# Substitutions in an antibody Fv against an archaeal nucleotide pyrophosphohydrolase

The starting design is an antibody Fv that sits on a helical face of an archaeal nucleotide pyrophosphohydrolase. All structures and binding effects described here are computed, and none is measured.

Target sequence: MDLKYIQEKMKELYYVKDSERGVYATFTWLVEEVGELAEALLSKNKDSLEEELADVLAWTVSVANLVGIDLEEALRKKYHI

Starting design: VH: EVQLQQSGAELVKPGASVKLSCTASGFNSIGADFHWVKQRPEQGLEWIGRILQLDSKTKYDPKFQGKATITADTSSNSAYLQLSSLTSEDTAVYYCSRDGKFVPLAYWGQGTLVTVSA VL: DIQMTQSPSSLSASLGGKVTITCKASQDVRKFVAWYQHKPGKGPRLLIHYSSMSLPGIPSRFSGSGSGRDYSFSISNLEPEDIATYYCLQYLSGATFGGGTKLEIK

Predicted structure:
């Protein structure tokens, strides 16, 4: 499972509703989720960490889809990987 | 966990207006919508409309345009439903609801009974 | 706007049995359909979203399926706690509830 596949899958599932909400409202969901990840880190609960990390990635991908950025290409250009 | 607390029951006269409130507590995102839903006695659920808390953009079911006005107050994490020109058809329980992560209308308040009586 | 025609309006079934409820949308809703359970004195409870995706903690005996305009919801192995009214919701554009299905268990 690569990042391009994840972007395409998240677009299929969520882009219509994310687009209706708009990029700034979608971004505020990402910010909220980072807060939940911080709580999970403080609790040291591995199951919570897995869930919150997945959610942070999912919302990041949603923002990338809304602004039309290919994340694999962006990473390749920035970090030469 | 997100919890929604609605204002108390209302007894009002025909032709008047009423404003209901819904306050969210717990972990929240201002990127979520508040929704209002009506249920008349012995009838089903009817979606009234929604407001995006972040920018106050609204959308209404056409049936409620002109009847309902939805507003929000970010500082108190609250949404409001104002109903105007009340008639007996407005007698109902009114629910507020809020979206969850990638899911619609995930959290619900306890409902507010509005009774329109002469 | 989008209409949701839910059938049947009421059901009666035996414990341990299975029931199926359908909703037909007036236009393609692209799987943006959710299903709710509503019991007297409480707010509705979300069970299924995006046609077939269950919420965490929802028993597997609740299921949904469908695409386009045609959606269905099933409860298998019926239990007494399943006595409720069930609603579909389209949420592609605004939102629209179906008329509801009142479930009774003999």
């Amino acid at each position: 499972m690569d990042l391009k596949y994840i972007q395409e899958k998240m677009k299929e599932l969520y882009y219509v509703k994310d687009s209706e909400r708009g990029v700034y409202a979608t971004f505020t969901w990402l910010v909220e989720e980072v807060g939940e990840l911080a709580e999970a880190l403080l609790s040291k609960n591995k199951d919570s960490l897995e869930e919150e990390l997945a959610d942070v990635l999912a919302w990041t991908v949603s923002v990338a889809n809304l602004v039309g950025i290919d994340l694999e290409e962006a990473l390749r250009k920035k970090y030469h990987i | 966990e997100v919890q929604l607390q609605q204002s108390g029951a209302e007894l009002v006269k025909p032709g008047a207006s009423v404003k209901l409130s819904c306050t969210a507590s717990g972990f929240n995102s201002i990127g979520a919508d508040f929704h209002w839903v009506k249920q008349r006695p012995e009838q089903g659920l009817e979606w009234i409309g929604r407001i995006l808390q972040l920018d106050s953009k609204t959308k209404y079911d056409p049936k409620f345009q002109g009847k309902a006005t939805i507003t929000a107050d970010t500082s108190s994490n609250s949404a409001y439903l104002q109903l105007s020109s009340l008639t007996s058809e407005d007698t109902a329980v009114y629910y507020c609801s809020r979206d969850g992560k990638f899911v619609p209308l995930a959290y619900w308040g306890q409902g507010t009974l509005v009774t329109v009586s002469a | 706007d989008i209409q949701m025609t839910q059938s049947p309006s009421s059901l009666s079934a035996s414990l341990g049995g299975k029931v199926t409820i359908t909703c037909k949308a007036s236009q393609d809703v692209r799987k943006f359909v959710a299903w709710y359970q509503h019991k007297p004195g409480k707010g509705p409870r979300l069970l299924i979203h995006y046609s077939s995706m269950s919420l965490p903690g929802i028993p597997s005996r609740f299921s949904g399926s469908g695409s386009g305009r045609d959606y269905s919801f099933s409860i298998s192995n019926l239990e007494p706690e399943d006595i409720a009214t069930y609603y579909c919701l389209q949420y592609l554009s605004g939102a629209t509830f179906g008329g509801g299905t009142k479930l009774e268990i003999k």

Binder residues carry H: for the heavy chain or L: for the light chain, and target residues have no prefix. Numbering runs sequentially along each chain.

CDR-H1 lies along T28, W29, E32 and E36. CDR-H2 covers R21, Y24 and A25, with H:R50 forming a salt bridge to E20. In CDR-H3, H:K101 meets an acidic cluster of E33, E36, E52 and D55, while H:F102 packs against M10, Y14, A58 and W59. The light chain rests on L13, V16 and K17.

Each round modifies the reference, meaning the best design so far, and is compared with it.

## Round 1: H:F27->I + H:L54->T

Computed binding goes down sharply, and the starting design remains the reference. H:F27 in CDR-H1 packs against E36, and H:L54 in CDR-H2 against Y24 and A25. Both replacements are smaller and beta-branched, so they may cover less surface, but the variant has no reliable pose in which to check this.

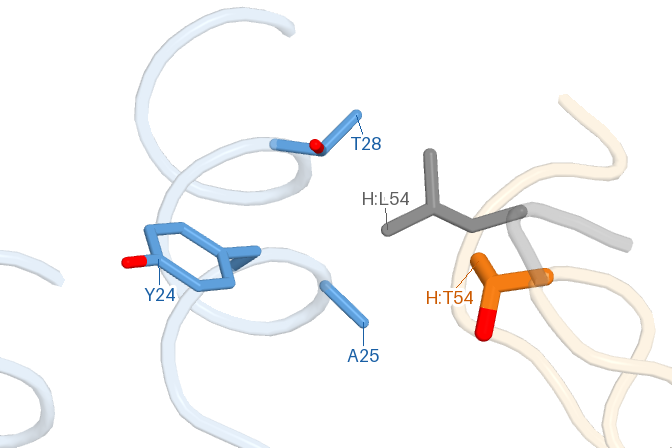
H:L54->T near Y24, A25 and T28, with the old side chain gray, the new one orange and target residues blue. The close-ups each come from a single predicted structure, whose polar contacts are dashed; the text goes by what most predictions agree on, which may be fewer bonds.

## Round 2: H:V103->I + H:P104->D

With this CDR-H3 pair, computed binding goes up, and the variant becomes the reference. Neither original residue holds a steady contact with the target. H:I103 still holds none, but H:D104 forms a salt bridge with K17. Elsewhere, H:F27 gains W29 and H:G31 loses its backbone hydrogen bond to T28. The new charge pair is the likeliest explanation, although the substitutions are not tested separately.

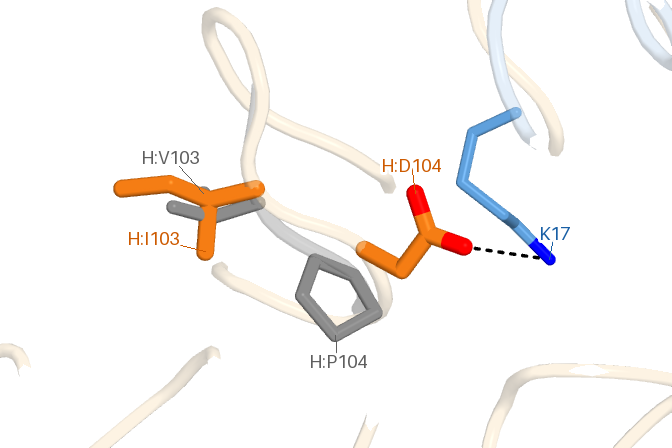
H:P104->D and H:V103->I, shown with K17.

## Round 3: H:G31->A

Computed binding holds about level, so the reference stays. Alanine keeps this CDR-H1 position's backbone hydrogen bond to W29 and adds packing against A25, T28 and W29. Meanwhile H:F27 loses E32, H:L52 loses A25 and H:L54 loses Y24. The methyl group fits, but those losses may cancel its benefit.

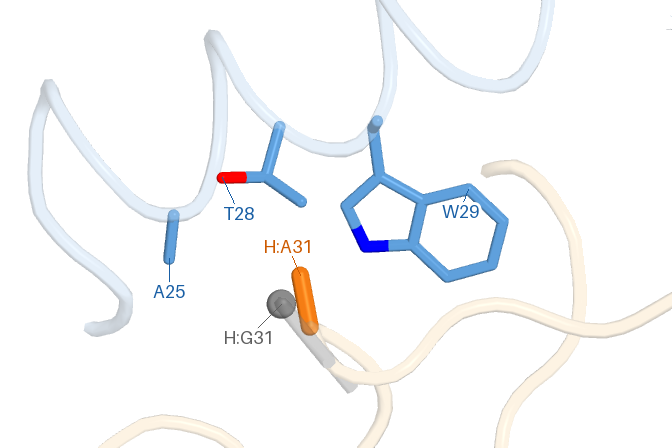
H:G31->A beside A25, T28 and W29.

## Round 4: H:D33->Y

Tyrosine sends computed binding up and is carried forward. The CDR-H1 aspartate has no steady target contact, and the new ring only grazes E20 and R21, so contacts explain little of the gain. Removing a negative charge near E20, on a largely acidic face, may contribute.

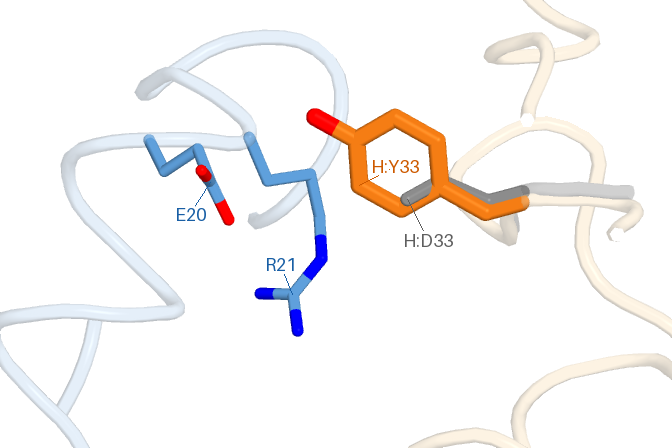
H:D33->Y with E20 and R21.

## Round 5: H:L52->R + H:G100->A

This pair takes computed binding far down and is dropped. In CDR-H2, H:L52 packs against A25, whereas arginine instead hydrogen-bonds to the R21 backbone. Position 100 in CDR-H3 only brushes W29 before and after, and H:G31 loses its backbone hydrogen bond to W29. Exchanging nonpolar packing for a charged group near another arginine is a plausible cost.

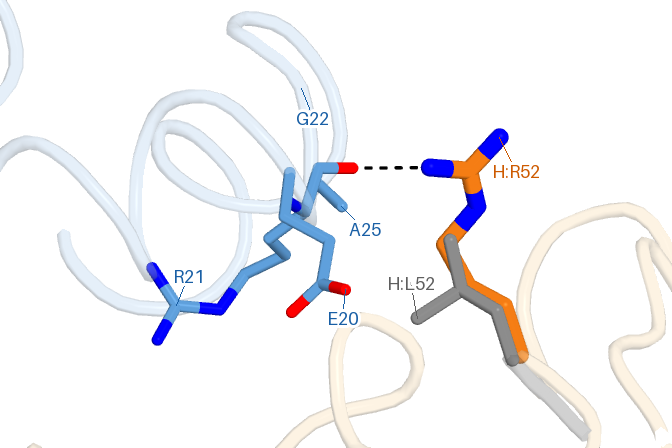
H:L52->R among E20, R21, G22 and A25.

## Round 6: H:S29->M

There is no clear change in computed binding, and serine stays. In CDR-H1, H:S29 hydrogen-bonds to T28 and E32 and packs against W29. Methionine packs against the same residues without the hydrogen bonds, and H:F27 loses E36. Added nonpolar contact seems roughly to repay what is lost.

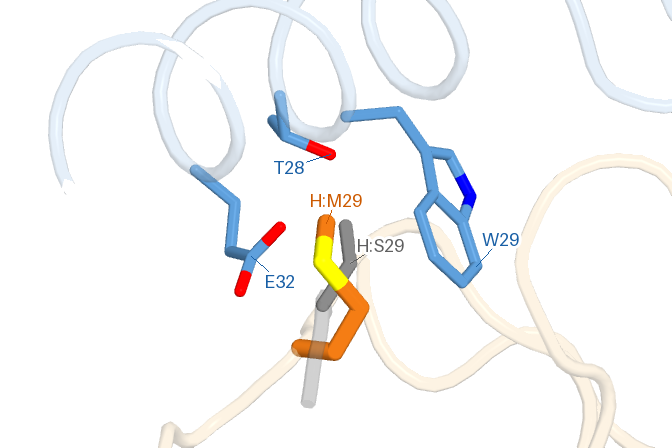
H:S29->M against T28, W29 and E32.

## Round 7: H:F27->V + H:L54->G + L:F32->L

Computed binding goes down steeply, leaving the reference in place. H:F27 spans W29, E32 and E36, while valine only skims E32. Glycine gives up the packing of H:L54 on Y24 and A25. In CDR-L1, leucine keeps the contact of L:F32 with V16 but loses K17. Every side chain shrinks, so lost coverage probably accounts for the drop, though its division among them is unknown.

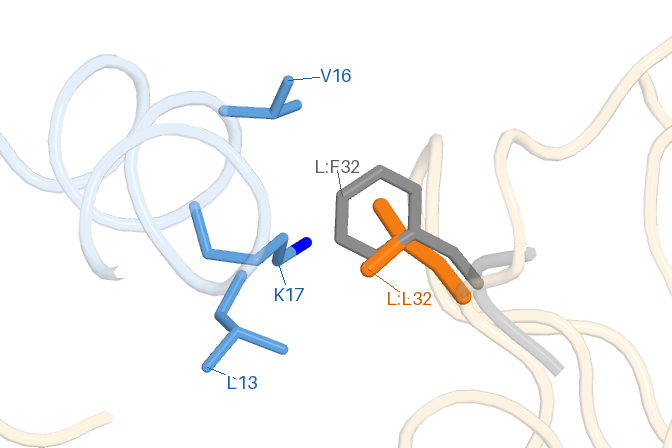
L:F32->L next to L13, V16 and K17.

## Round 8: H:F102->I + L:Y91->G

Computed binding again goes far down, and neither substitution is kept. Isoleucine retains Y14 and W59 but does not reach M10 or A58 as H:F102 does. In CDR-L3, glycine preserves the backbone hydrogen bond to K17 but loses the tyrosine's packing on it. H:F27 also loses E36, and H:I30 loses T28. Both rings appear to fill space that the smaller residues leave open.

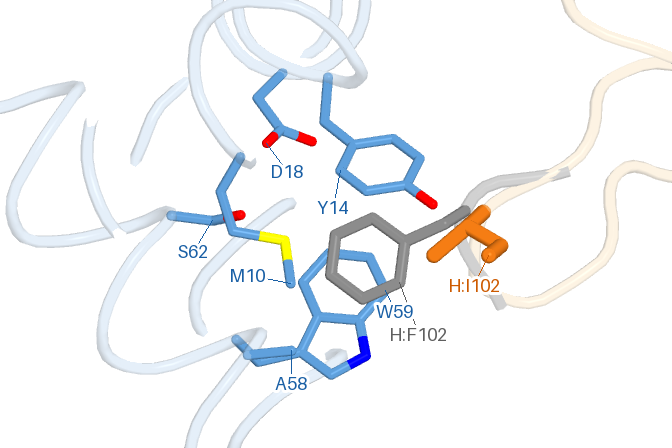
H:F102->I with M10, Y14, D18, A58, W59 and S62.

## Round 9: H:G100->Y

The result is about even in computed binding, so glycine remains. Despite its bulk, tyrosine touches W29 only lightly, as glycine does. H:F102 gains S62, while H:I30 loses T28 and H:K101 loses its salt bridge to E52. This tolerance suggests that H:L52->R was the more damaging half of round 5.

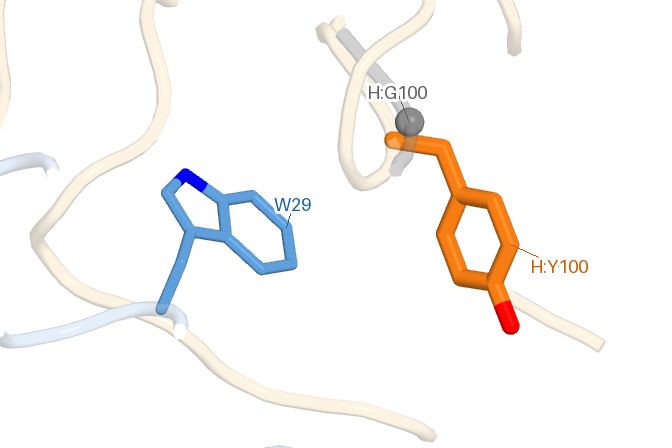
H:G100->Y near W29.

## Round 10: H:Y33->R + H:R50->Y + H:L54->N

Together these bring computed binding down a long way, and the reference stands. The salt bridge to E20 passes from position 50 to H:R33, while H:Y50 hydrogen-bonds to E20 and packs against it. H:N54 trades packing on Y24 and A25 for a hydrogen bond to the R21 backbone.

L:F32 gains L13, but H:G31 and H:A32 lose their contacts with W29, and H:F27 loses E36. The new polar contacts apparently cannot make up for a looser CDR-H1 and the missing leucine.

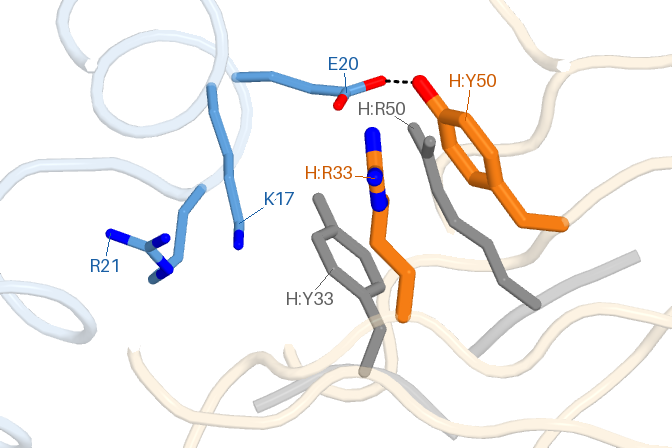
H:R50->Y and H:Y33->R around K17, E20 and R21.

## Round 11: H:G31->D + H:D104->N + L:L92->W

Computed binding goes down heavily, and the set is discarded. No dependable pose emerges, so explanations rest on the old contacts. Aspartate puts a charge where H:G31 lies close against T28 and W29. Asparagine cannot form the salt bridge of H:D104 with K17. Tryptophan adds bulk in CDR-L3, where L:L92 just reaches V16, K17 and E20. Any of these could contribute.

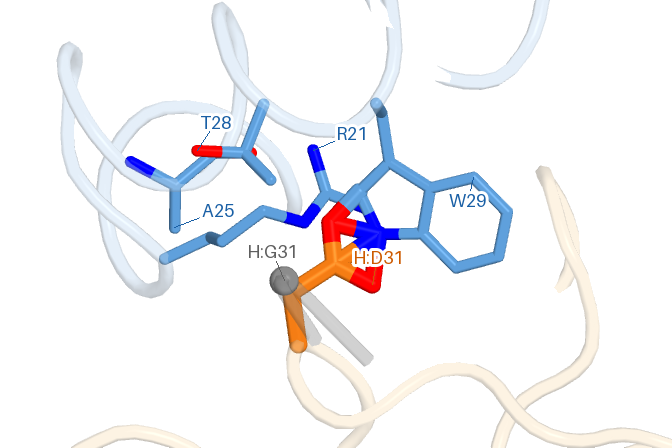
H:G31->D with R21, A25, T28 and W29.

## Round 12: L:R30->Q + L:M53->R + L:Y91->D

These light-chain substitutions move computed binding down and are not adopted. Position 30 in CDR-L1 only grazes V16 either way. In CDR-L2, L:R53 turns methionine's faint contacts into packing on L13 and a hydrogen bond to Y14. L:D91 keeps both the packing and the backbone hydrogen bond at K17. The contacts do not explain the decline, although the set does make the binder more negative against an acidic target.

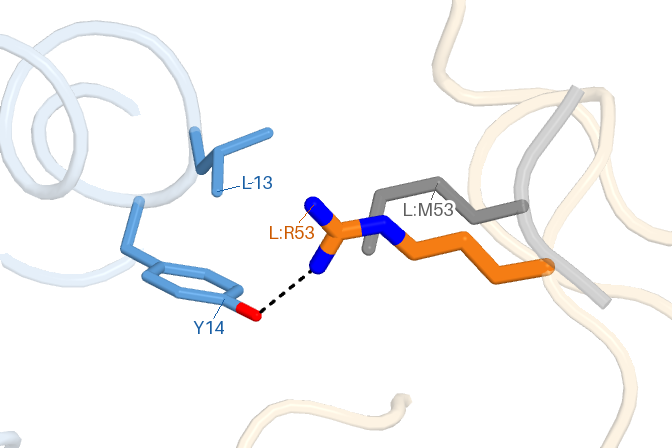
L:M53->R beside L13 and Y14.

## Round 13: H:Y33->R + H:F102->R

Computed binding is essentially unchanged, and the reference is retained. H:R33 gains a salt bridge to E20 but sits near the like charge of K17. H:R102 keeps packing on Y14 and W59 and loses M10. It also forms a salt bridge with D18 and hydrogen bonds to S62 and the A58 backbone. H:L54 gains T28, while H:K101 loses W29 and E52. Gains and costs may be offsetting each other.

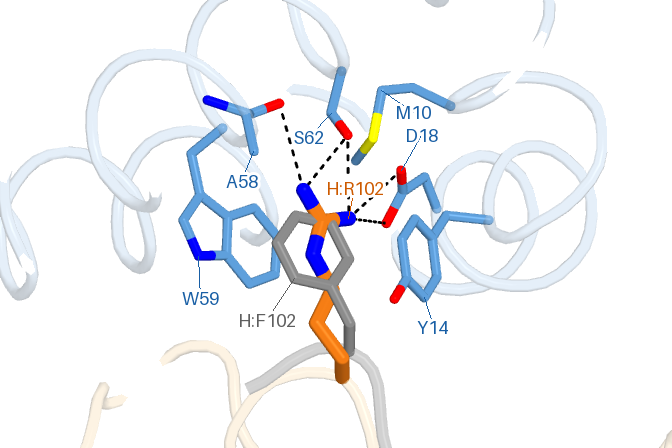
H:F102->R among M10, Y14, D18, A58, W59 and S62.

## Round 14: H:A32->D + H:F102->I + H:D104->E

A large fall in computed binding follows, so none is kept. In CDR-H1, H:D32 retains alanine's packing on W29, adds a hydrogen bond to it and forms salt bridges with K17 and R21. H:D99 also pairs with K17. However, H:I102 holds only Y14, and H:E104 packs against K17 without aspartate's salt bridge. H:G31 loses its hydrogen bond to W29, and H:I30 loses T28. The new charge pairs seem unable to compensate, and isoleucine at 102 again accompanies a steep drop.

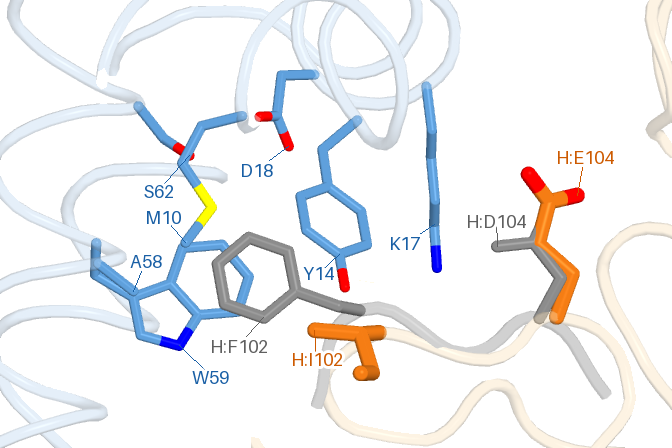
H:F102->I and H:D104->E with M10, Y14, K17, D18, A58, W59 and S62.

## Round 15: H:Y33->L + L:Y50->S

Replacing both tyrosines drives computed binding far down, and the reference holds. In CDR-L2, L:Y50 packs against L13 and hydrogen-bonds to the E12 backbone, a reach serine is unlikely to match. Leucine removes the ring introduced in round 4. The variant's pose is too uncertain to show which loss matters more.

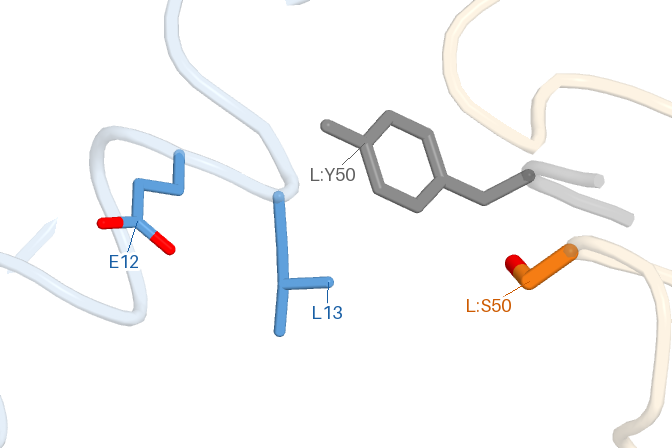
L:Y50->S near E12 and L13.

## Round 16: H:F27->H + H:N28->R + H:K101->W

Computed binding goes down, and the substitutions are set aside. H:H27 keeps E32 and E36 and hydrogen-bonds to E33, but loses W29. Position 28 in CDR-H1 only brushes E32 with either residue. H:W101 still packs against W29 and E33 and hydrogen-bonds to E33, yet the lysine's salt bridges to E33, E36, E52 and D55 vanish. Leaving that cluster without a positive partner is the most likely cost.

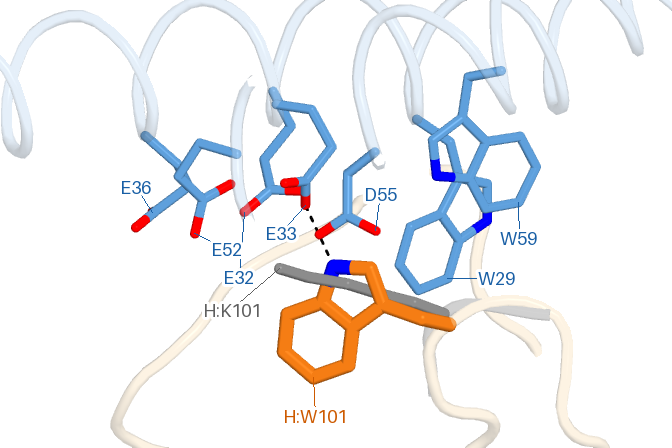
H:K101->W with W29, E32, E33, E36, E52, D55 and W59.

## Round 17: H:G31->A + H:F102->R + L:M53->R

In this combination computed binding goes up, giving a new reference. H:A31 adds packing on A25, T28 and W29 and keeps the backbone hydrogen bond to W29, though not to T28. H:R102 repeats its round 13 contacts, lying against Y14 and W59 while engaging D18, S62 and the A58 backbone. L:R53 only skims L13 and Y14, as methionine does.

Elsewhere, H:K59 gains a salt bridge to E20 and H:L52 gains R21, while H:F27 loses E32 and E36 and H:I30 loses T28. Each substitution has appeared earlier without an improvement, so the credit belongs to the set.

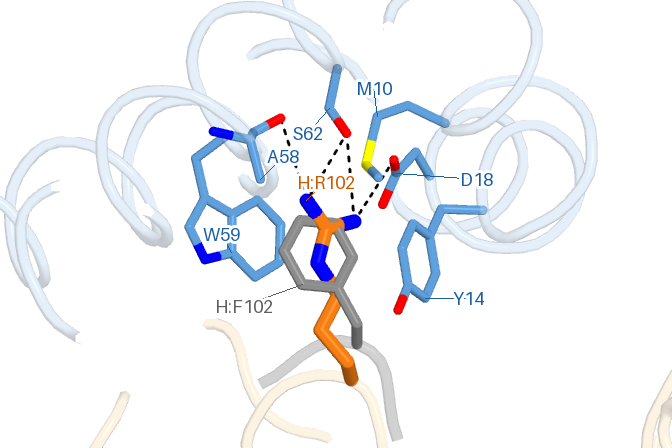
H:F102->R shown with M10, Y14, D18, A58, W59 and S62.

## Round 18: H:R102->E

Reversing this charge sends computed binding sharply down, and arginine stays. Glutamate loses the packing on Y14 and W59, the salt bridge to D18 and the hydrogen bonds to A58 and S62, and it sits near the like charge of D55. H:K101 also loses E36, and CDR-H2 gives up packing on E20 and R21 while gaining Y24. Since phenylalanine serves here without a charge, lost packing and repulsion probably both matter.

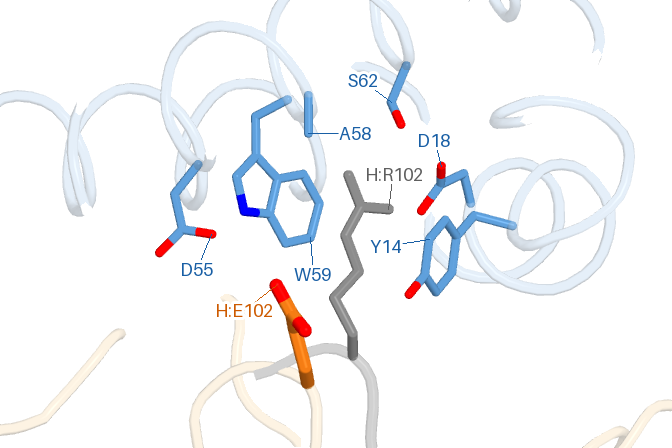
H:R102->E among Y14, D18, D55, A58, W59 and S62.

## The final design

The best design is the reference from round 17. Its computed binding is far above that of the start, and its interface is predicted with confidence. It carries H:G31->A + H:D33->Y + H:F102->R + H:V103->I + H:P104->D + L:M53->R.

Final design: VH: EVQLQQSGAELVKPGASVKLSCTASGFNSIAAYFHWVKQRPEQGLEWIGRILQLDSKTKYDPKFQGKATITADTSSNSAYLQLSSLTSEDTAVYYCSRDGKRIDLAYWGQGTLVTVSA VL: DIQMTQSPSSLSASLGGKVTITCKASQDVRKFVAWYQHKPGKGPRLLIHYSSRSLPGIPSRFSGSGSGRDYSFSISNLEPEDIATYYCLQYLSGATFGGGTKLEIK

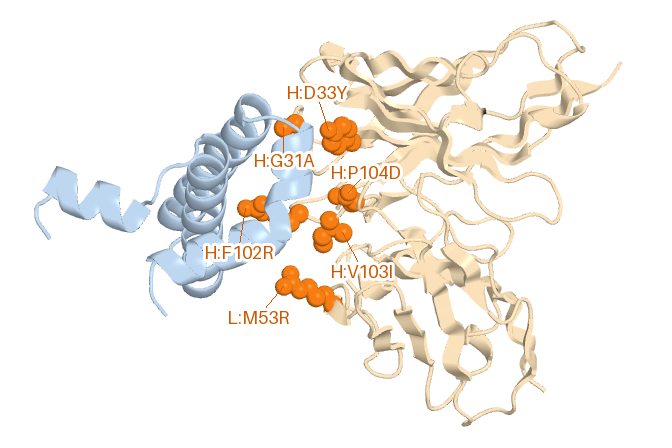
The whole final complex, with the target pale blue, the binder pale orange and side chains that differ from the start as orange spheres.

## What this target wants from a binder

The predictions favor a CDR-H3 that matches the target's charges: lysine at H:101 for E33, E36, E52 and D55, and aspartate at H:104 for K17. At H:102 they favor a side chain large enough to lie against Y14 and W59, either phenylalanine or an arginine that also reaches D18 and S62.

Around W29, the favored CDR-H1 has phenylalanine at H:27 and small residues at H:31 and H:32. Tyrosine beats aspartate at H:33 despite little direct contact. In CDR-H2, H:R50 and H:K59 pair with E20, while leucines at H:52 and H:54 cover R21 and A25. The light-chain aromatics L:F32, L:Y50 and L:Y91 hold L13 and K17. H:29 and H:100 tolerate larger residues without predicted gain.

The clearest thing to avoid is glutamate at H:102. The predictions also disfavor shrinking the contacting aromatics, trading the CDR-H2 leucines for polar residues, placing acids at H:31 or H:32, and removing the charge at H:101, although that evidence comes from combined substitutions.